# Nanobody design against a Rhodospirillales nucleotidyl transferase domain protein

The target is a polymerase nucleotidyl transferase domain-containing protein from Rhodospirillales.

Target sequence: MNRKQERERRRRGLVDVTVWVPAHKTEAVRRMVSRMERRQPVRRAEVLDRLRNAQEELARFGVAGLSLFGSVGRDEASPKSDIDLLVEFKPGRPSGMFELIDLKRWLEGHLGHPADIVTPTSLKPRLKGRILKEAIRIF

Starting nanobody, numbered sequentially along the chain: QVQLQESGGGLVQPGGSLRLSCAASGSDFSSYDLGWYRQAPGKQRELVAAINKDGSTKYADSVKGRFTISRDNAKNTVYLQMNSLKPEDTAVYYCTALNTATLQQYWGQGTQVTVSS

Here is the predicted structure of the unmutated complex.
């Protein structure tokens, strides 16, 4: 692996690991690791599933409700599409800008793709009706 | 209603320094969390630095050790000192202020920073 490839992998948050496996499982392990390393298409169904299974962790960030919208929500995403999320917070949350920053980072790490967070109060009135109609409630 | 105005952008050579300022009108900054974001052409707007109302700071990994956010509540101003600038720092830089009680977030119009020989 050359230095350019190593730098790229570290920028993506990848690390080297060394494990011992049965010799006959070597190719299965390589395929498993290769699938983890490759960028995956942004699929609506997988985003919904991953976020539904993250409700408890998102609650620790003060998230009370979550909906998916935008190109991913319409199942029209490209690999470069951002994941647009409408977030409803518990009263008194977020406690500040740091919590919003940490939530975005966590979501992007969890989903493996860039994510945009909006709140109902941050939506322009003209767009709010359309976004609320198209949004898919996750929880 | 808060209005934000950035200044201090410009053209600078690699290794150089710039100091961005963002002045607020319409409200007292002391009750707000403040930040700097940047957006390069064709890229998503990204965090650069944030400073909460108690003075605590947070930085993007790419700028740690090179950039410093600070606030002067008496002047209703937030600053970004940018040292050791690199071509990849080229972007439009936006000031933001968050009212944590209402969740209303305000943005400036942006100031261009270009790092080029």
């Amino acid at each position: 692996m050359n230095r350019k490839q190593e730098r790229e992998r570290r920028r993506r948050g990848l690390v080297d690991v060394t494990v011992w496996v049965p010799a006959h499982k070597t190719e299965a392990v390589r395929r498993m690791v290769s699938r983890m390393e490759r960028r995956q298409p942004v699929r609506r169904a997988e985003v919904l599933d991953r976020l539904r299974n993250a409700q408890e962790e998102l609650a620790r960030f003060g998230v009370a409700g979550l909906s998916l919208f935008g190109s991913v929500g319409r199942d029209e995403a490209s690999p470069k599409s951002d994941i647009d999320l409408l977030v409803e917070f518990k009263p008194g949350r977020p406690s500040g800008m740091f919590e919003l920053i940490d939530l975005k980072r966590w979501l992007e790490g969890h989903l493996g793709h860039p994510a945009d967070i909006v709140t109902p109060t941050s939506l322009k009135p003209r767009l709010k009706g359309r976004i609320l109609k198209e949004a898919i409630r996750i929880f | 209603q808060v209005q934000l105005q950035e200044s201090g952008g410009g053209l600078v050579q690699p290794g150089g320094s710039l100091r961005l300022s963002c002045a607020a009108s319409g409200s007292d900054f002391s009750s707000y969390d403040l930040g700097w974001y940047r957006q390069a052409p064709g890229k998503q707007r990204e965090l650069v630095a944030a400073i909460n109302k108690d003075g605590s700071t947070k930085y993007a990994d790419s700028v740690k050790g090179r950039f410093t956010i600070s606030r002067d509540n008496a002047k209703n101003t937030v600053y970004l000192q940018m040292n050791s600038l690199k071509p990849e720092d080229t972007a439009v830089y936006y000031c933001t202020a968050l009212n944590t009680a209402t969740l209303q977030q305000y943005w400036g119009q942006g100031t261009q920073v270009t790092v080029s020989s």

Every structure and outcome here is predicted, and none comes from a binding measurement.

## Round 1: Y32→L

With Y32→L in CDR1, the design is neither a better nor a poorer predicted binder than the starting nanobody, which remains the reference. Neither side chain makes steady contact with the target, which probably explains the indifference.

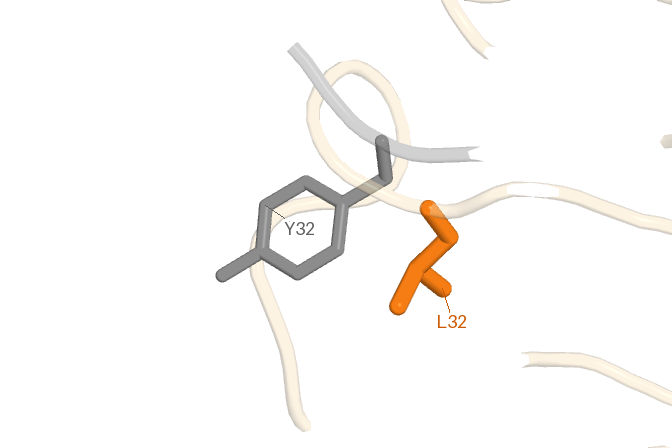
Y32→L, with the old side chain gray and the new one orange; target residues, blue in other close-ups, are too distant to draw. Only one of the repeated predictions is pictured each time, with dashes for its possible hydrogen bonds; the text counts only contacts that most of the models share.

## Round 2: A50→Y

A50→Y in CDR2 makes a much poorer predicted binder and is dropped. The alanine rests against target F98, whereas the tyrosine variant cannot be placed with confidence. A large ring probably does not fit where a methyl group already reaches the target.

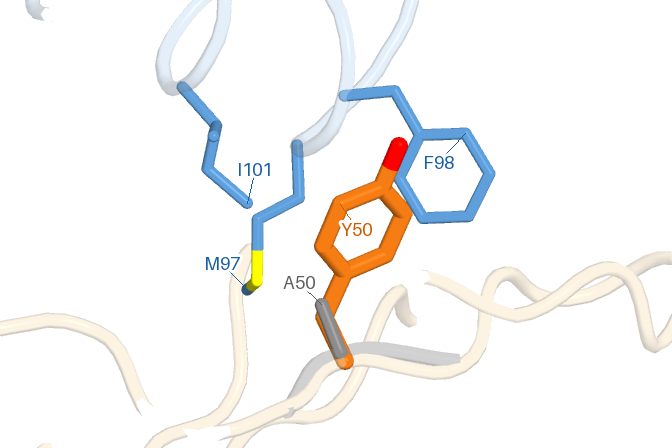
A50→Y laid onto the reference pose, with target M97, F98 and I101.

## Round 3: T57→R

T57→R in CDR2 leaves predicted binding about level, and the reference stands. Both residues only graze target F98, so the added length and charge find no partner. A hydrogen bond from binder Q44 to target D82 disappears without evident cost.

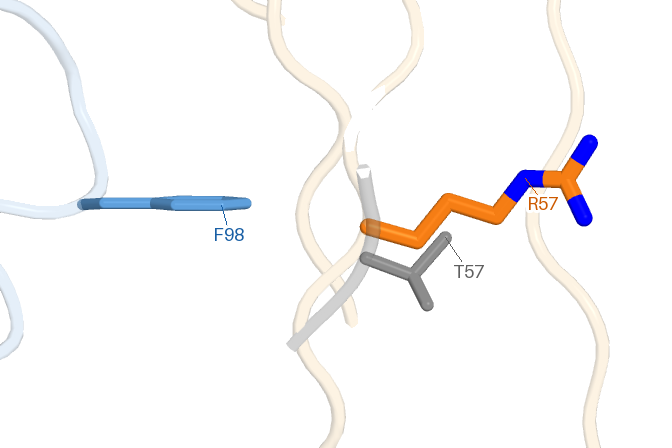
T57→R beside target F98.

## Round 4: D33→K and Y59→D

Together, D33→K in CDR1 and Y59→D in CDR2 give a far poorer predicted binder, and neither is kept. In the reference, binder D33 lies against target M97 and hydrogen-bonds to its backbone, while the backbone of binder Y59 bonds to target R105. The variant has no reliable pose. Lysine cannot accept a hydrogen bond as aspartate can, but either change could be responsible.

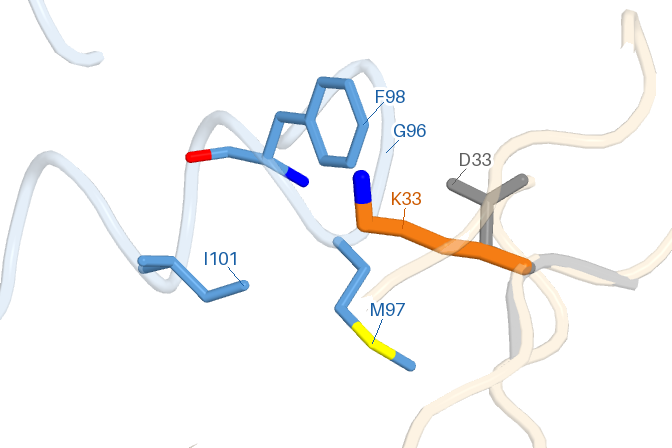
D33→K laid onto the reference pose, with target G96, M97, F98 and I101.

## Round 5: L98→V

The CDR3 change L98→V is discarded as a much poorer predicted binder. Leucine packs against target M97, and with valine no dependable complex forms in the model. Valine is also hydrophobic, so its shorter reach or its branching near the backbone is the likelier problem.

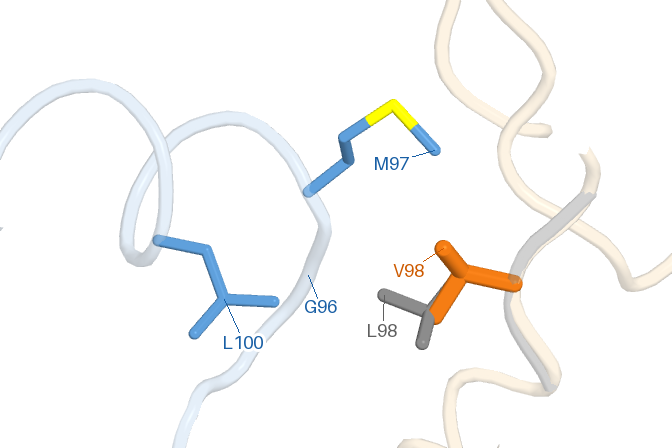
L98→V laid onto the reference pose, with target G96, M97 and L100.

## Round 6: Y59→N

Y59→N yields a poorer predicted binder, so tyrosine stays. The backbone hydrogen bond to target R105 goes, asparagine holds no steady contact, and binder Q44 loses its bond to target D82. Because the bond at position 59 uses the main chain, the side chain presumably acts indirectly, perhaps by supporting the end of CDR2.

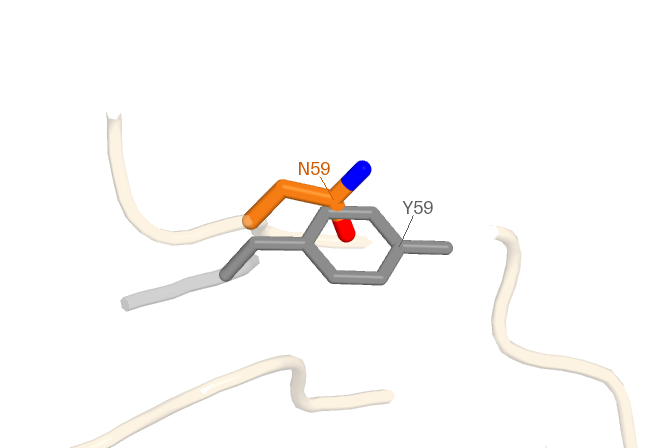
Y59→N, with no target residue near enough to draw.

## Round 7: T57→R and L103→E

Combining T57→R with L103→E in CDR3 produces a better predicted binder, which becomes the reference. Binder R57 still only brushes target F98. Position 103 trades packing against target P94 for a hydrogen bond to the backbone of target G92, a role that suits a carboxylate.

The pose also shifts and draws in the framework. Binder K43 forms a salt bridge with target D82, binder Q44 leaves D82 for target V118, and binder L47 meets target M97, which binder D33 releases. Since T57→R alone was neutral, the glutamate is the likelier cause.

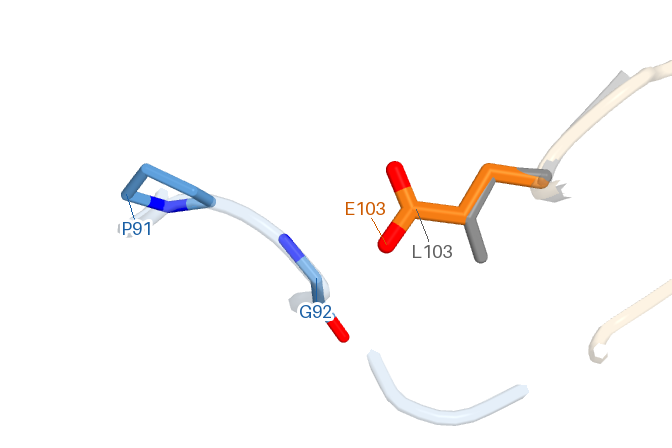
L103→E with target P91 and G92, the old binder laid onto the new pose.

## Round 8: N52→W and Y59→S

A far poorer predicted binder results from N52→W and Y59→S, and both CDR2 changes are dropped. Binder N52 had packed against target F98, and the backbone of binder Y59 had bonded to target R105. The variant's placement is uncertain. Tryptophan may crowd the site and serine may support the loop less well, but their effects cannot be separated.

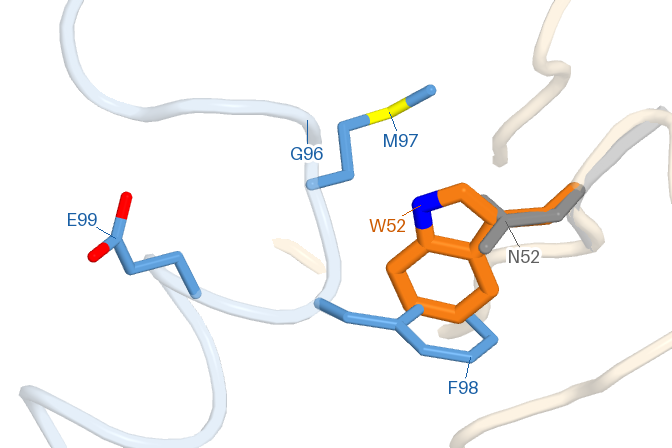
N52→W laid onto the reference pose, with target G96, M97, F98 and E99.

## Round 9: G35→Q and N52→V

G35→Q in CDR1, paired with N52→V, makes a much poorer predicted binder, leaving the reference in place. No trustworthy pose emerges. Binder G35 had just reached target M97, so glutamine may lack room, while valine could alter the fit of position 52 against target F98. Neither change is tested alone.

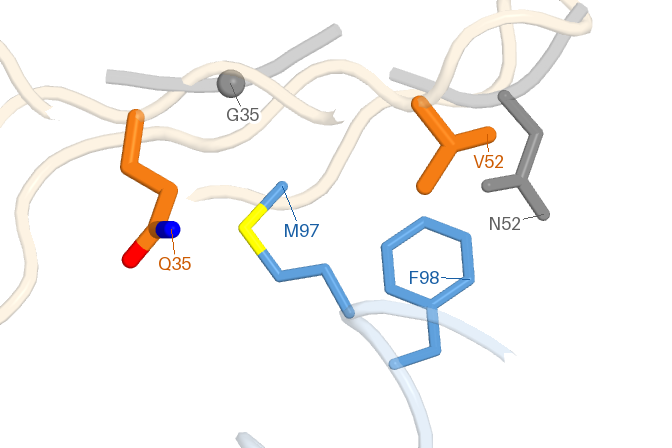
N52→V and G35→Q with target M97 and F98.

## Round 10: Y59→V

After Y59→V, the design is a comparable predicted binder, and the change is not adopted. Valine skims target I101 and lacks the backbone bond to target R105, against which binder D61 now packs. Binder E103 also loses its bond to target G92. Neither hydrogen bond therefore looks essential here.

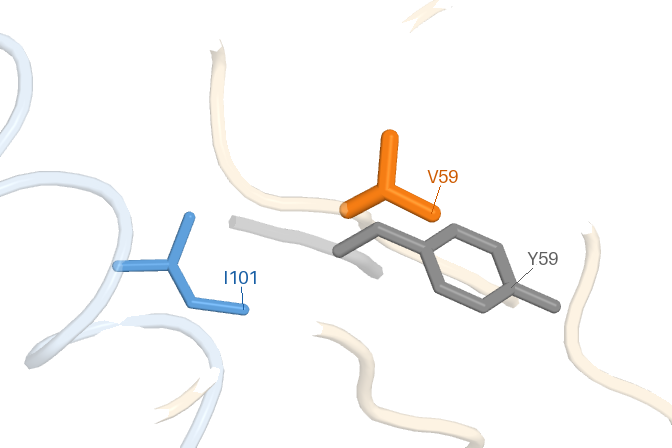
Y59→V beside target I101.

## Round 11: T96→S

T96→S in CDR3 gives a better predicted binder and is carried forward. Threonine packed against target M97, which serine hardly reaches. The gains lie elsewhere: binder R45 hydrogen-bonds to the backbone of target S122, binder D61 packs against target R105, and binder L98 meets target G96. Removing a methyl group may let the surrounding surface settle closer.

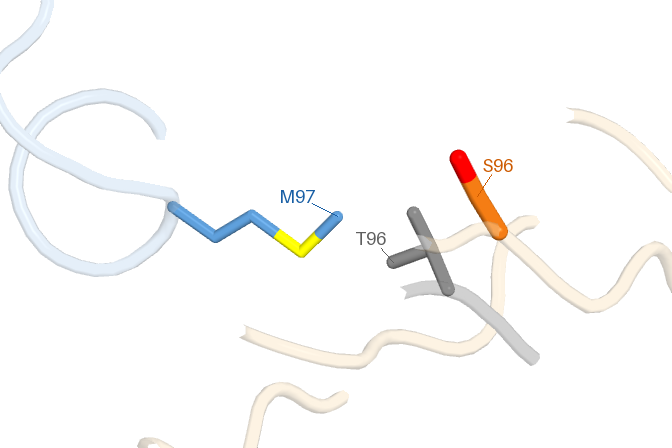
T96→S beside target M97.

## Round 12: Y32→L

On the current reference, Y32→L makes no appreciable difference to predicted binding and is left out. Even in the shifted pose, neither tyrosine nor leucine holds a contact with the target.

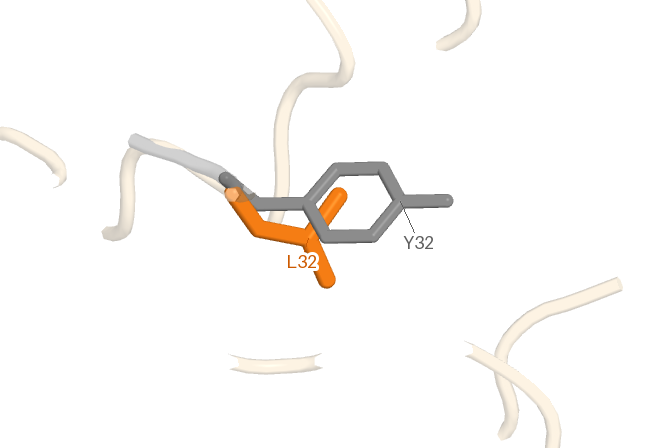
Y32→L, with no target residue close enough to show.

## Round 13: Y59→V

Y59→V, now alongside binder S96, is about as good a predicted binder as the reference, which keeps its tyrosine. The backbone bond to target R105 gives way to glancing contact with target I101 and R105. Valine is tolerated twice whereas asparagine was not, suggesting that hydrophobic character matters here, although asparagine was tried in the earlier pose.

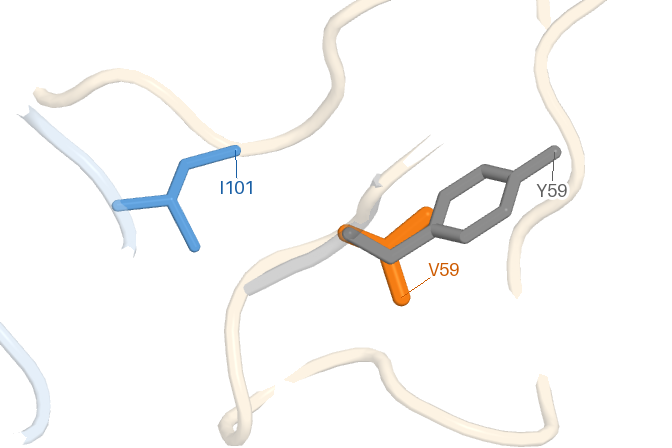
Y59→V next to target I101.

## Round 14: E103→L

The reversion E103→L makes a much poorer predicted binder, so glutamate stays. Leucine returns to target P94 in place of the bond to the target G92 backbone, and the pose shifts. Binder D33 regains target M97, while binder K43 loses its salt bridge to target D82 and binder Q44 leaves target F69 and V118. This single change isolates position 103 and suggests that glutamate favors the pose that engages the framework.

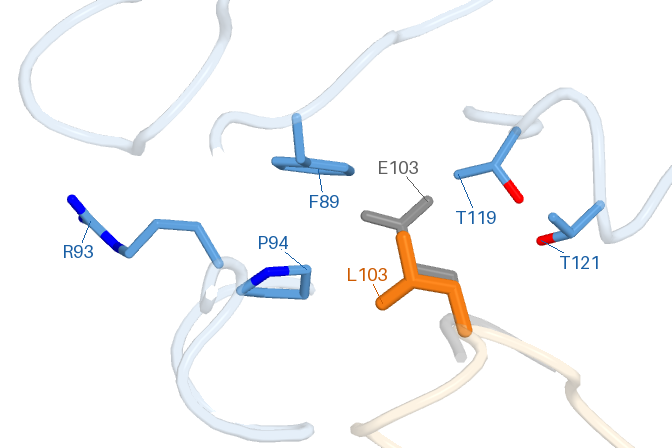
E103→L with target F89, R93, P94, T119 and T121, the old binder laid onto the new pose.

## Round 15: A97→V

With A97→V in CDR3, the design is a better predicted binder and becomes the reference. Both side chains make only marginal contact with target M97, so direct packing does not explain the gain. Binder T100 now rests on target S95 and binder Q105 on target T121, while binder L98 leaves target G96. The branched side chain may adjust how CDR3 lies.

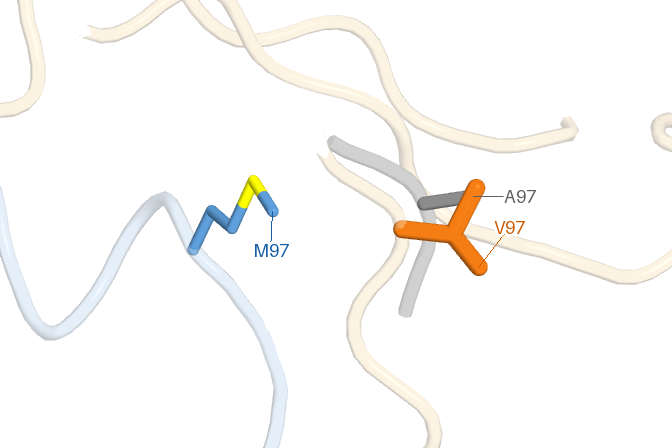
A97→V beside target M97.

## Round 16: K58→L

K58→L in CDR2 is a far poorer predicted binder and is not retained. Lysine lies along target F98, I101 and D102 and forms a salt bridge with D102, whereas leucine keeps only F98. The pose shifts: binder D33 returns to target M97, and binder Q44 exchanges target F69 for the backbone of target A115. The links from binder Q39 to target K124 and from binder K43 to target D82 break. The site appears to need lysine's reach, its charge, or both.

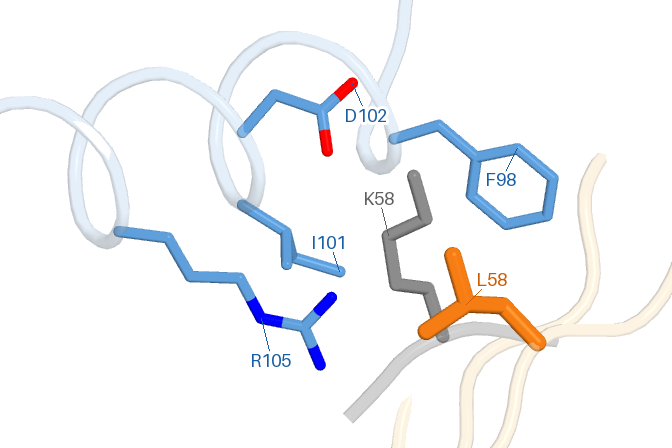
K58→L with target F98, I101, D102 and R105.

## Round 17: L98→F and E103→I

Pairing L98→F with E103→I gives a poorer predicted binder, and the reference holds. Phenylalanine extends leucine's contact with target M97 to target P94, G96 and L100. Isoleucine packs against target G92 and P94, where glutamate had only grazed target P91, G92 and T121.

The pose shifts, however. Binder D33 regains target M97, binder Q44 moves from target F69 to D82, and binder Q39 and K43 lose their polar links. Extra local packing apparently fails to repay these losses. The resemblance to round 14 points toward position 103, but neither change is isolated.

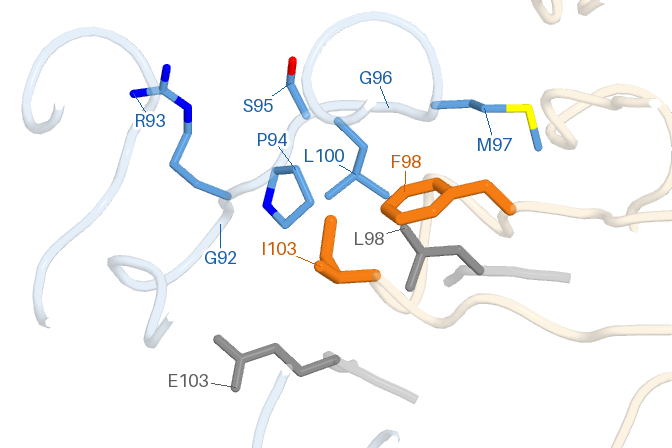
L98→F and E103→I with target G92, R93, P94, S95, G96, M97 and L100.

## The final design

The best design overall is that of round 15, which carries T57→R, T96→S, A97→V and L103→E and is a far better predicted binder than the start.

Final sequence: QVQLQESGGGLVQPGGSLRLSCAASGSDFSSYDLGWYRQAPGKQRELVAAINKDGSRKYADSVKGRFTISRDNAKNTVYLQMNSLKPEDTAVYYCSVLNTATEQQYWGQGTQVTVSS

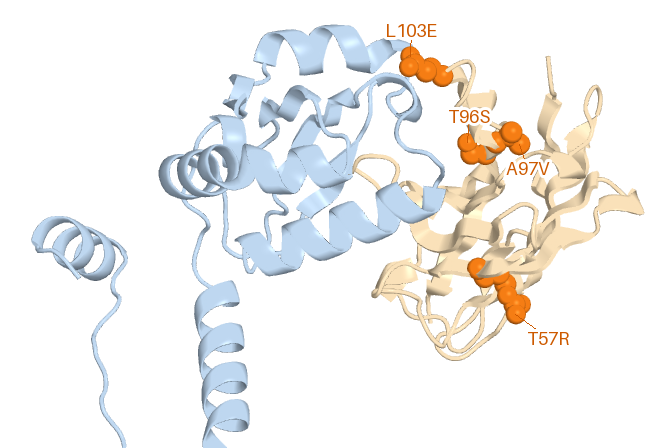
The final complex, with the target pale blue, the binder pale orange and the changed side chains as orange spheres.

## What this target wants from a binder

The predictions favor a binder that covers the hydrophobic helical patch of target M97, F98, L100 and I101. In the confidently modelled final complex, binder L47, A50, N52, S56, K58 and L98 do this. Single changes support a small residue at 50, leucine over valine at 98, and lysine at 58 to pair with target D102.

The favored pose also uses the framework. Binder K43 and D61 form salt bridges with target D82 and R105, respectively, and binder Q44 packs against target F69 and V118. Binder Q39 and Y94 hydrogen-bond to target K124, and binder R45 and W107 to the backbone of target S122 and T121. In CDR3, serine at 96, valine at 97 and glutamate at 103 seem to support this arrangement while making little contact themselves.

The predictions argue against a bulky ring at binder position 50, leucine at 58 or 103, and probably small polar residues at 59. Changes at 33, 35 and 52 fared badly only in pairs, so their individual needs remain uncertain, while those tried alone at 32 and 57 made little difference.